Engineer: The target is an OsmC-like protein from Christiangramia, possibly a single domain of it. The site is a mostly helical surface, and the binder is a 94-residue helical minibinder.

Target sequence: MKISLKRINDNYLFETVNERGNIVLLDNKSDAEPKGSSPMDLILRGIAGCSSIDVVMILKKQQHELEDLQVEVEGFREDGAIPNVFNKIHLNFIFKGEVPAAKVERAVKLSMDKYCSVSKMLEKAATISYSIELNSEKIL

Starting binder: SASAAVDALVDRLLELDVQLAGDRTEDADEDVIDDLFEAYFTSLGRAAKTIRENPDTPRATLEHARDYLINDAGASSDHLSYLLDVAESRLAEQ

The predicted pose of the binder on its target:
């Protein structure tokens, strides 16, 4: 897996491209009008995306289709640390659909605890936790 | 042979898909479901490793693996994406 990065303005806007030509813009979080993701928020996008892809696949294998899936992710940093890394990351998975609660819970656990490559990598540096809502009810 | 090994692993993946289906696992213990998914992901990893390590893997074998992955939810995990990338890269070389 390979990506390239190019600076595309006089400031902090960067274009990154993968081998398939997919583009992600990176920028400086503190600019007035950033046109791309900050590097640290991209880490949170990575764990949310990786785990959500697993969850959807696992449920599809068990012949369950979701009406909707949303994930809210929070990263927490230690005050005053340099560099100021995430020491905790929490994901709240929000499901809608006619899917058994036990199946939803199992899919999230399988991904987050065992198969999500991003989660398994990040858990070496941060505490990873998660919660689950199904049809507006908390189930984990 | 590499061809026989990859074809057997894809056949195993197809068998595991049937066993993982909701009507087959509706009342199964969580441990049984966990073991089936572990076998599934292990078989994917072994197929990808076999293709990568054997540059002379026949085109028909590569197409069999790719066609399975396309028909199954589009390589939705990192392991599925890895096998698809390995198979497609090798097919592009032929």
């Amino acid at each position: 897996m390979k990506i390239s990065l190019k600076r595309i303005n006089d400031n902090y806007l960067f274009e990154t491209v993968n081998e398939r030509g997919n583009i992600v813009l990176l920028d400086n979080k503190s600019d007035a009008e950033p046109k791309g993701s900050s590097p640290m928020d991209l880490i949170l996008r990575g764990i949310a995306g990786c785990s959500s892809i697993d969850v959807v696949m696992i449920l599809k294998k068990q012949q369950h289709e979701l009406e909707d899936l949303q994930v809210e992710v929070e990263g927490f940093r230690e005050d005053g640390a340099i560099p100021n890394v995430f020491n905790k990351i929490h994901l709240n998975f929000i499901f809608k659909g006619e899917v058994p609660a036990a199946k939803v819970e199992r899919a999230v656990k399988l991904s987050m605890d065992k198969y999500c490559s991003v989660s398994k990598m990040l858990e070496k540096a941060a505490t990873i936790s998660y919660s689950i809502e199904l049809n507006s009810e908390k189930i984990l | 042979s590499a061809s026989a090994a990859v074809d057997a692993l894809v056949d195993r993946l197809l068998e595991l898909d049937v066993q993982l289906a909701g009507d087959r696992t509706e009342d199964a213990d969580e441990d049984v479901i966990d073991d089936l998914f572990e076998a599934y992901f292990t078989s994917l990893g072994r197929a990808a490793k076999t293709i990568r390590e054997n540059p002379d893997t026949p085109r028909a074998t590569l197409e069999h693996a790719r066609d399975y992955l396309i028909n199954d939810a589009g390589a939705s995990s990192d392991h599925l994406s890895y096998l698809l990338d390995v198979a497609e890269s090798r097919l592009a070389e032929q």

Analyst: The site mixes basic residues, such as the target's Lys61, Lys103 and Arg106, with hydrophobic ones, such as Met57, Ile58 and Leu110. All structures and outcomes here are computed predictions, plausible but unconfirmed by measurement.

Engineer: What does the first step, D85G in the binder's fourth helix, do?

Analyst: Predicted binding is about the same. Asp85 forms a salt bridge with the target's Arg20, whereas glycine makes no lasting contact, and the binder's Glu88 loses its bridge to Arg20 too. These pairings appear dispensable.

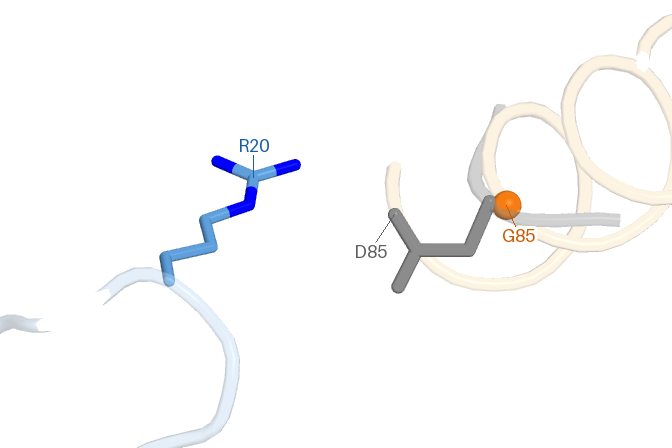
D85G beside the target's Arg20, with the old side chain in gray, the new one in orange and target residues in blue. The close-ups each come from a single predicted structure, whose polar contacts are dashed; the description keeps to bonds found in a majority of the models.

Engineer: And D34R, in the second helix?

Analyst: That is a large predicted loss. Asp34 pairs with the target's Arg106, and with arginine there the binder cannot be placed reliably. A positive charge is probably repelled by this basic patch.

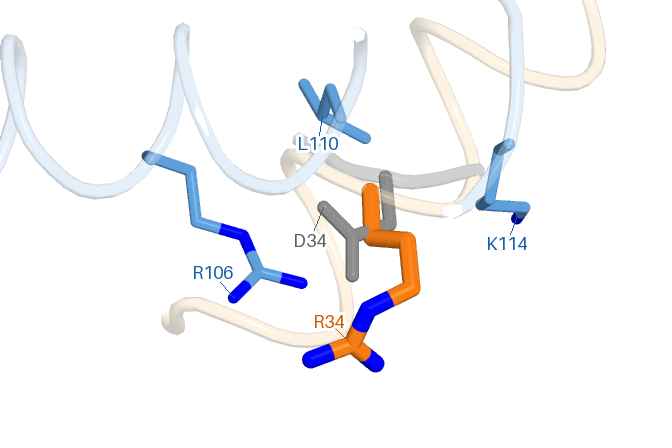
D34R superimposed on the earlier pose, with the target's Arg106, Leu110 and Lys114.

Engineer: What about D85W, back in the fourth helix?

Analyst: The predicted effect is neutral. The bridge to the target's Arg20 goes, and tryptophan only grazes its Glu19. This position seems indifferent to side-chain size.

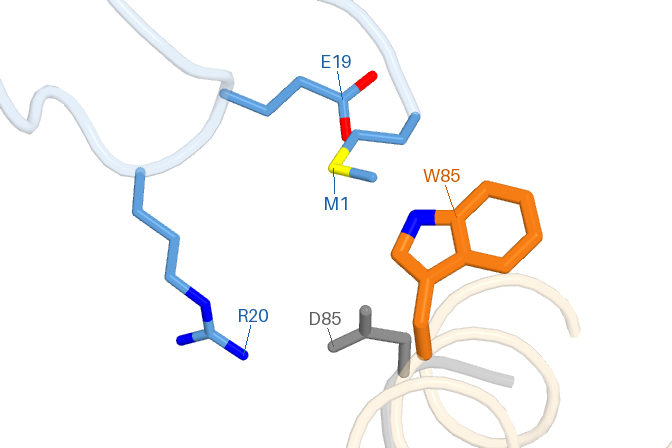
D85W with the target's Met1, Glu19 and Arg20.

Engineer: How does F37L fare in the second helix?

Analyst: It is predicted to impair binding severely. Phe37 rests against the target's Ile58, Lys61, Gln62 and Leu110, while the leucine variant has no dependable bound arrangement. Leucine is hydrophobic too, so the ring's size and flat shape may be what matters.

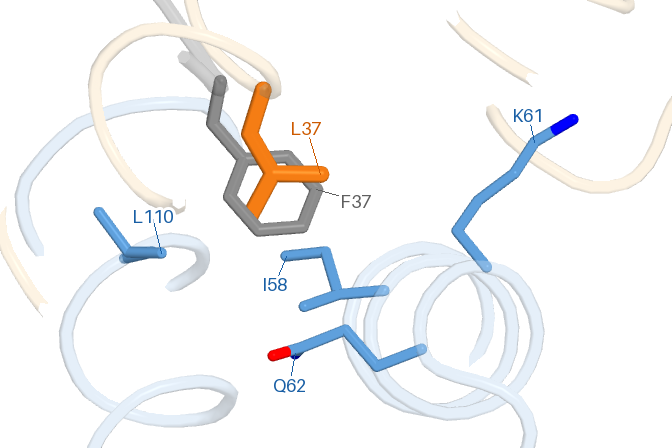
F37L among the target's Ile58, Lys61, Gln62 and Leu110.

Engineer: Next is T25S, in the loop after the first helix.

Analyst: This is a predicted gain, and the variant becomes the current lead. Thr25 hydrogen-bonds to the target's Gln62 and Lys103; serine keeps only the backbone bond to Lys103. However, new backbone hydrogen bonds link the binder's Leu20, Asp23 and Arg24 to the target's Gln62, Lys103 and His64, respectively. Removing a methyl group may let this stretch settle closer.

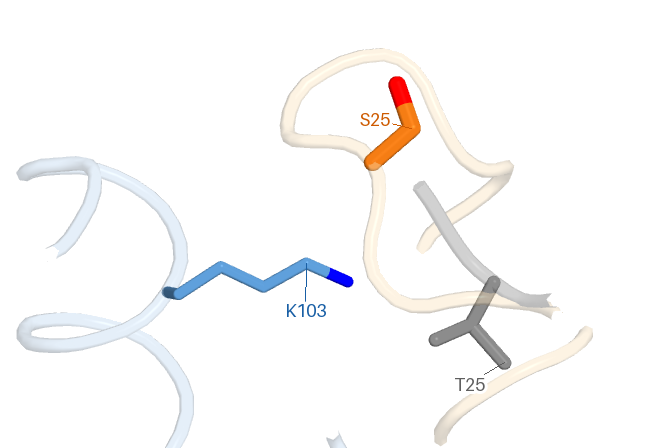
T25S by the target's Lys103, with the old binder superimposed on the new pose.

Engineer: What happens with I33F, in the second helix?

Analyst: Expected affinity hardly moves. Ile33 lies against the target's Gln62, and phenylalanine also reaches Ile58, Lys103, Arg106 and Leu110. The binder's Asp23 and Arg24 gain polar contacts, but its Leu20, Ser25 and Glu38 lose backbone hydrogen bonds, so the changes may cancel. Neutral edits like this are not carried forward.

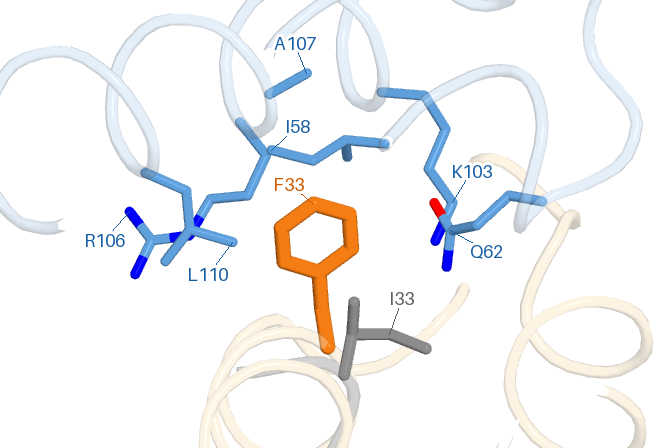
I33F with the target's Ile58, Gln62, Lys103, Arg106, Ala107 and Leu110.

Engineer: And F37K, a turn farther along?

Analyst: The predicted effect is strongly negative, and no trustworthy pose emerges. Lysine probably cannot replace the ring's packing against the target's Ile58 and Leu110, and it brings a like charge near Lys61.

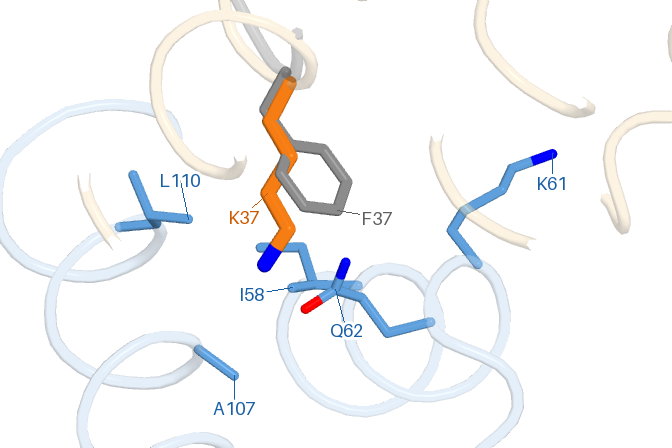
F37K overlaid on the earlier pose, with the target's Ile58, Lys61, Gln62, Ala107 and Leu110.

Engineer: What about shortening its neighbour, with E38D?

Analyst: No real change in binding is predicted. Aspartate keeps the backbone hydrogen bond to the target's Tyr115, and adds another hydrogen bond there and a salt bridge to Lys114. Such contacts compete with water, which may limit their worth.

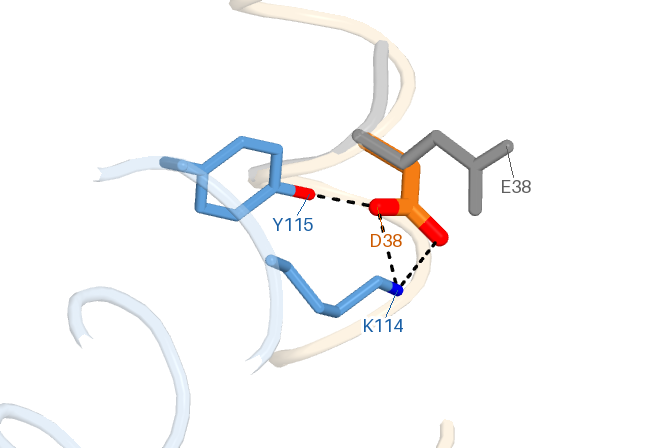
E38D beside the target's Lys114 and Tyr115.

Engineer: And lengthening an acid in that helix, with D34E?

Analyst: Predicted binding holds level. The salt bridge to the target's Arg106 disappears, and glutamate only brushes its Leu110 and Tyr115, while the binder's Ile33 now meets Arg106. The bridge itself thus seems expendable, which points to the added arginine as the trouble in D34R.

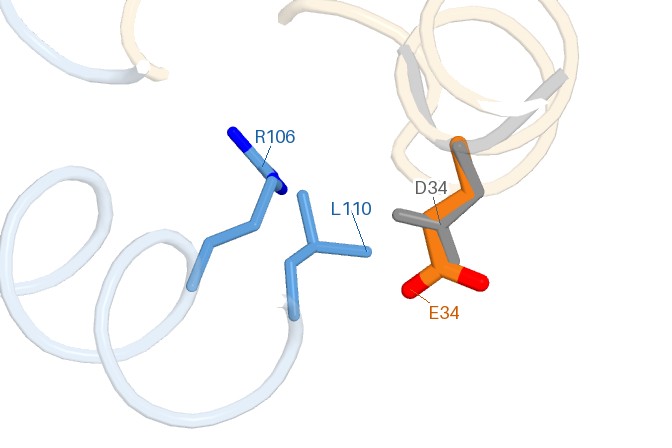
D34E with the target's Arg106 and Leu110.

Engineer: R24E reverses a charge at the end of the first helix. What follows?

Analyst: Neither a gain nor a loss is predicted. Arg24 leans on the target's Gln63 and makes a backbone hydrogen bond to His64. Glutamate holds no stable contact, and the binder's Glu26 leaves the target's Pro100. The contacts don't explain why this costs so little.

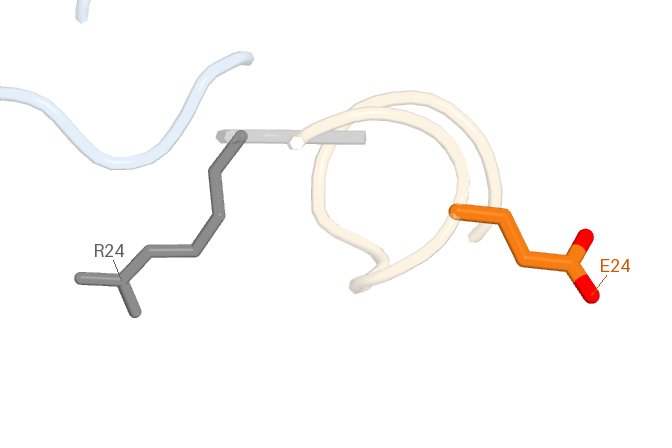
R24E, with the old binder overlaid on the new pose and no target residue near enough to draw.

Engineer: How about S76A, in the loop before the fourth helix?

Analyst: It is expected to leave affinity much as it is. Serine and alanine both just skim the target's Ile53, so the hydroxyl seems to contribute little.

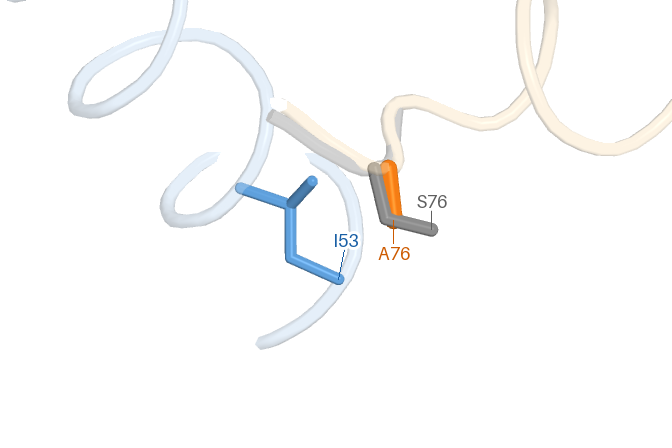
S76A near the target's Ile53.

Engineer: What does D23T do, late in the first helix?

Analyst: It is predicted to improve binding, and joins T25S in the current lead. Asp23 makes backbone hydrogen bonds to the target's Gln62 and Lys103; threonine keeps the latter and bonds to Gln62 through its side chain. The binder's Arg24 gains a hydrogen bond to the target's Gln63 backbone and packing against His64, though the binder's Leu20 and Ile33 lose contacts with Gln62. A small, neutral hydroxyl may suit that glutamine's amide better.

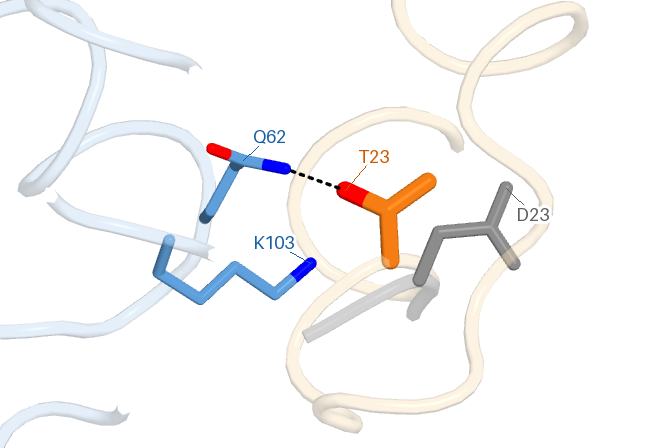
D23T with the target's Gln62 and Lys103.

Engineer: And the loop edit S76A, on this current lead?

Analyst: Again the predicted effect is neutral. Alanine lightly touches the target's Met57 as well as Ile53, apparently too lightly to matter.

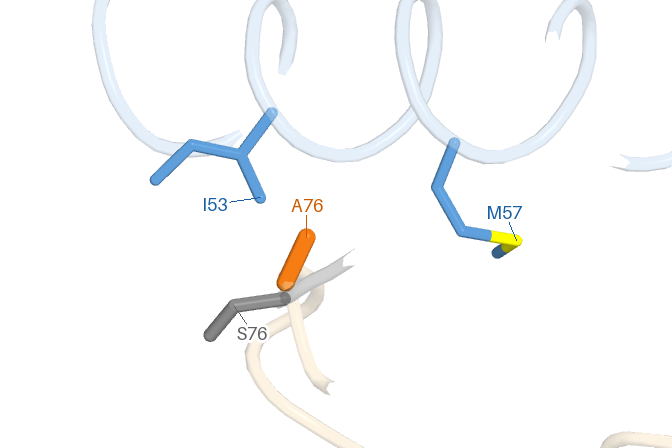
S76A with the target's Ile53 and Met57.

Engineer: What comes of Y40E, in the second helix?

Analyst: Expected affinity stays similar. Tyr40 lies along the target's Lys61 and hydrogen-bonds to it; glutamate keeps the packing and forms a salt bridge, so either seems an adequate partner. Elsewhere, the binder's Asp85 gains a bridge to the target's Arg20, while the binder's His79 loses its bond to the target's Tyr115 backbone.

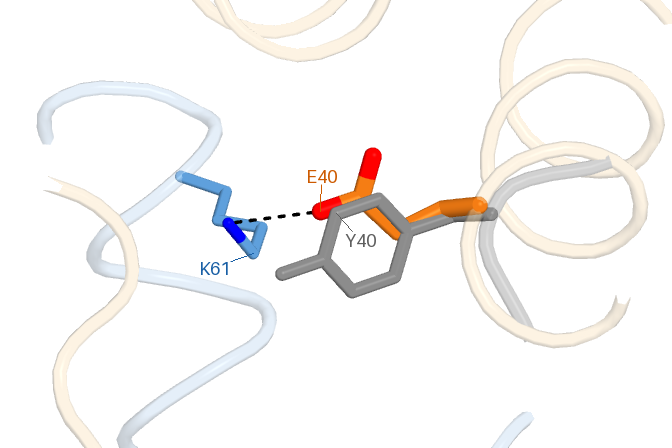
Y40E beside the target's Lys61.

Engineer: The next step is L80Q, in the fourth helix.

Analyst: That is expected to enhance affinity, and it enters the current lead. Leucine only grazes the target's Met57, and glutamine grazes Met57 and Lys61, while the binder's Glu88 loses its bridge to the target's Arg20. A polar residue might be more comfortable near the lysine, but these contacts don't account for the result.

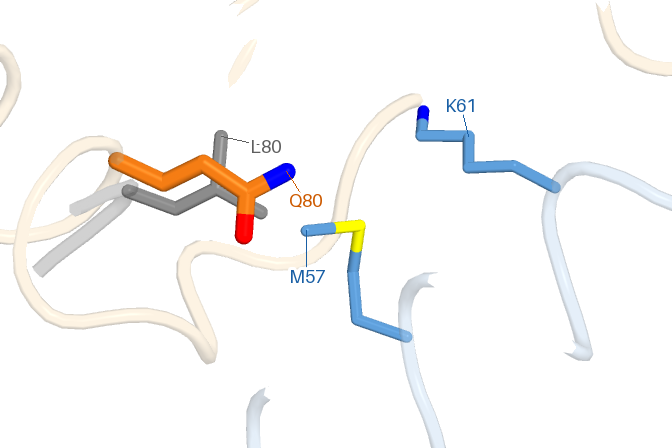
L80Q with the target's Met57 and Lys61.

Engineer: How does F41M do, in the second helix?

Analyst: Predicted binding is essentially unchanged. Phe41 sits against the target's Met57 and Tyr115, and methionine retains only Tyr115. A flexible hydrophobic side chain appears sufficient here.

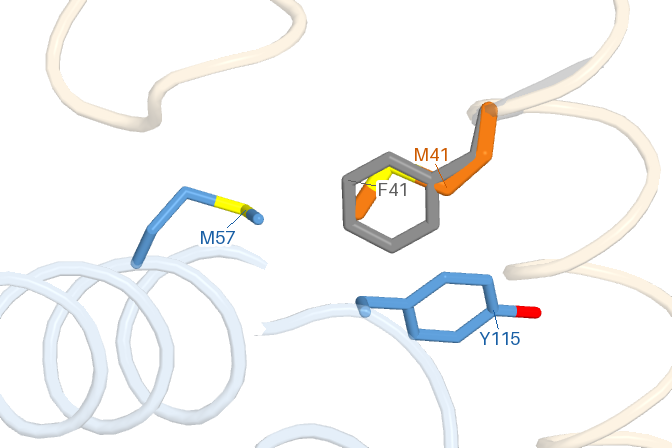
F41M with the target's Met57 and Tyr115.

Engineer: And F37T, in the same helix?

Analyst: It gives a predicted loss. Threonine keeps contact with the target's Leu110 and reaches Tyr115, but gives up Ile58, Lys61 and Gln62. Although the binder's Ile33 picks up Gln62, threonine is probably too small to cover the ring's patch.

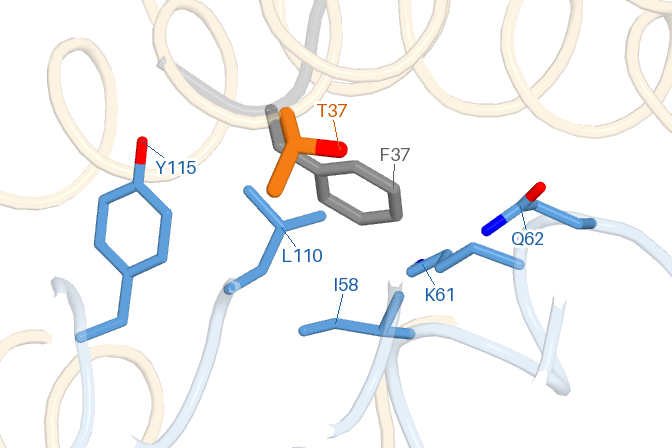
F37T among the target's Ile58, Lys61, Gln62, Leu110 and Tyr115.

Engineer: What about D17K, in the first helix?

Analyst: It is expected to reduce affinity. Asp17 forms a salt bridge with the target's Lys61, which the new lysine scarcely reaches. Swapping attraction for repulsion likely outweighs new contacts from the binder's Arg24 and Asp85 to the target's Gln62 and Arg20, respectively.

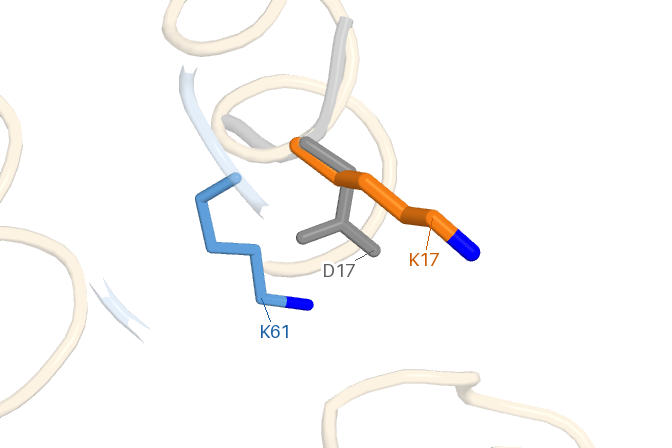
D17K beside the target's Lys61.

Engineer: What does A73L do, in the third helix?

Analyst: The predicted effect is negative. Alanine has a glancing contact with the target's Lys61, and leucine an equally faint one with Lys60. The added bulk may shift the binder, but the contacts leave the cause unclear.

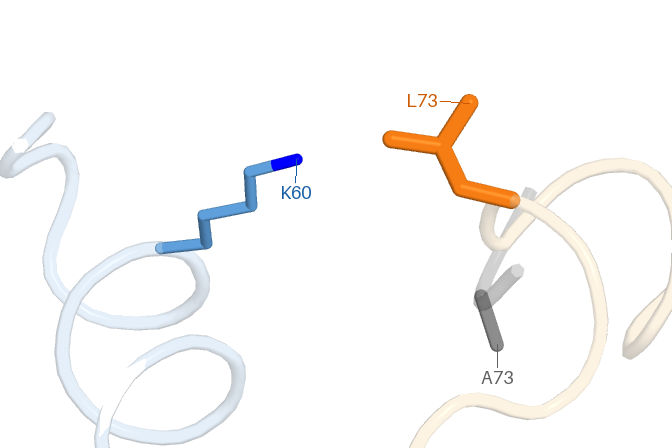
A73L near the target's Lys60, with the old binder superimposed on the new pose.

Engineer: Which design ranks highest overall?

Analyst: The one carrying T25S, D23T and L80Q, a large predicted gain over the start, with a confidently modelled interface.

Its sequence is: SASAAVDALVDRLLELDVQLAGTRSEDADEDVIDDLFEAYFTSLGRAAKTIRENPDTPRATLEHARDYLINDAGASSDHQSYLLDVAESRLAEQ

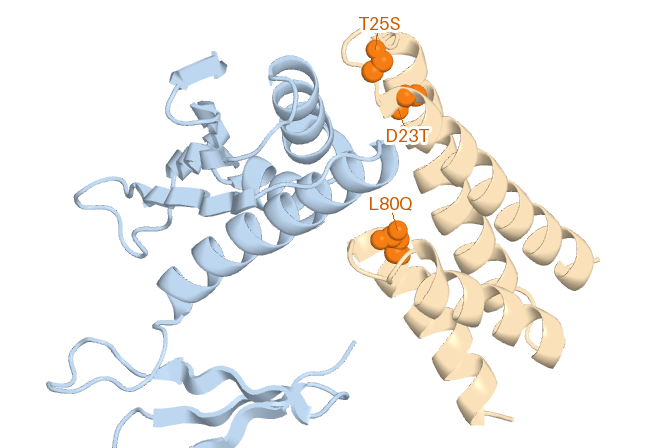
The whole final complex, with the target in pale blue, the binder in pale orange and side chains that differ from the start as orange spheres.

Engineer: So what does this target want from a binder?

Analyst: The predictions favor phenylalanine at binder position 37, covering the target's Ile58, Lys61, Gln62 and Leu110. Nearby, binder position 41 accepts phenylalanine or methionine, and position 40 tyrosine or glutamate. They also favor acids at binder positions 17 and 34, near the target's Lys61 and Arg106. Threonine at 23 and serine at 25 suit the stretch that hydrogen-bonds to the target's Gln62, Gln63, His64 and Lys103, and glutamine is preferred to leucine at binder position 80.

The predictions argue against leucine, lysine or threonine at binder position 37, positive charge at 17 or 34, and leucine in place of the small Ala73.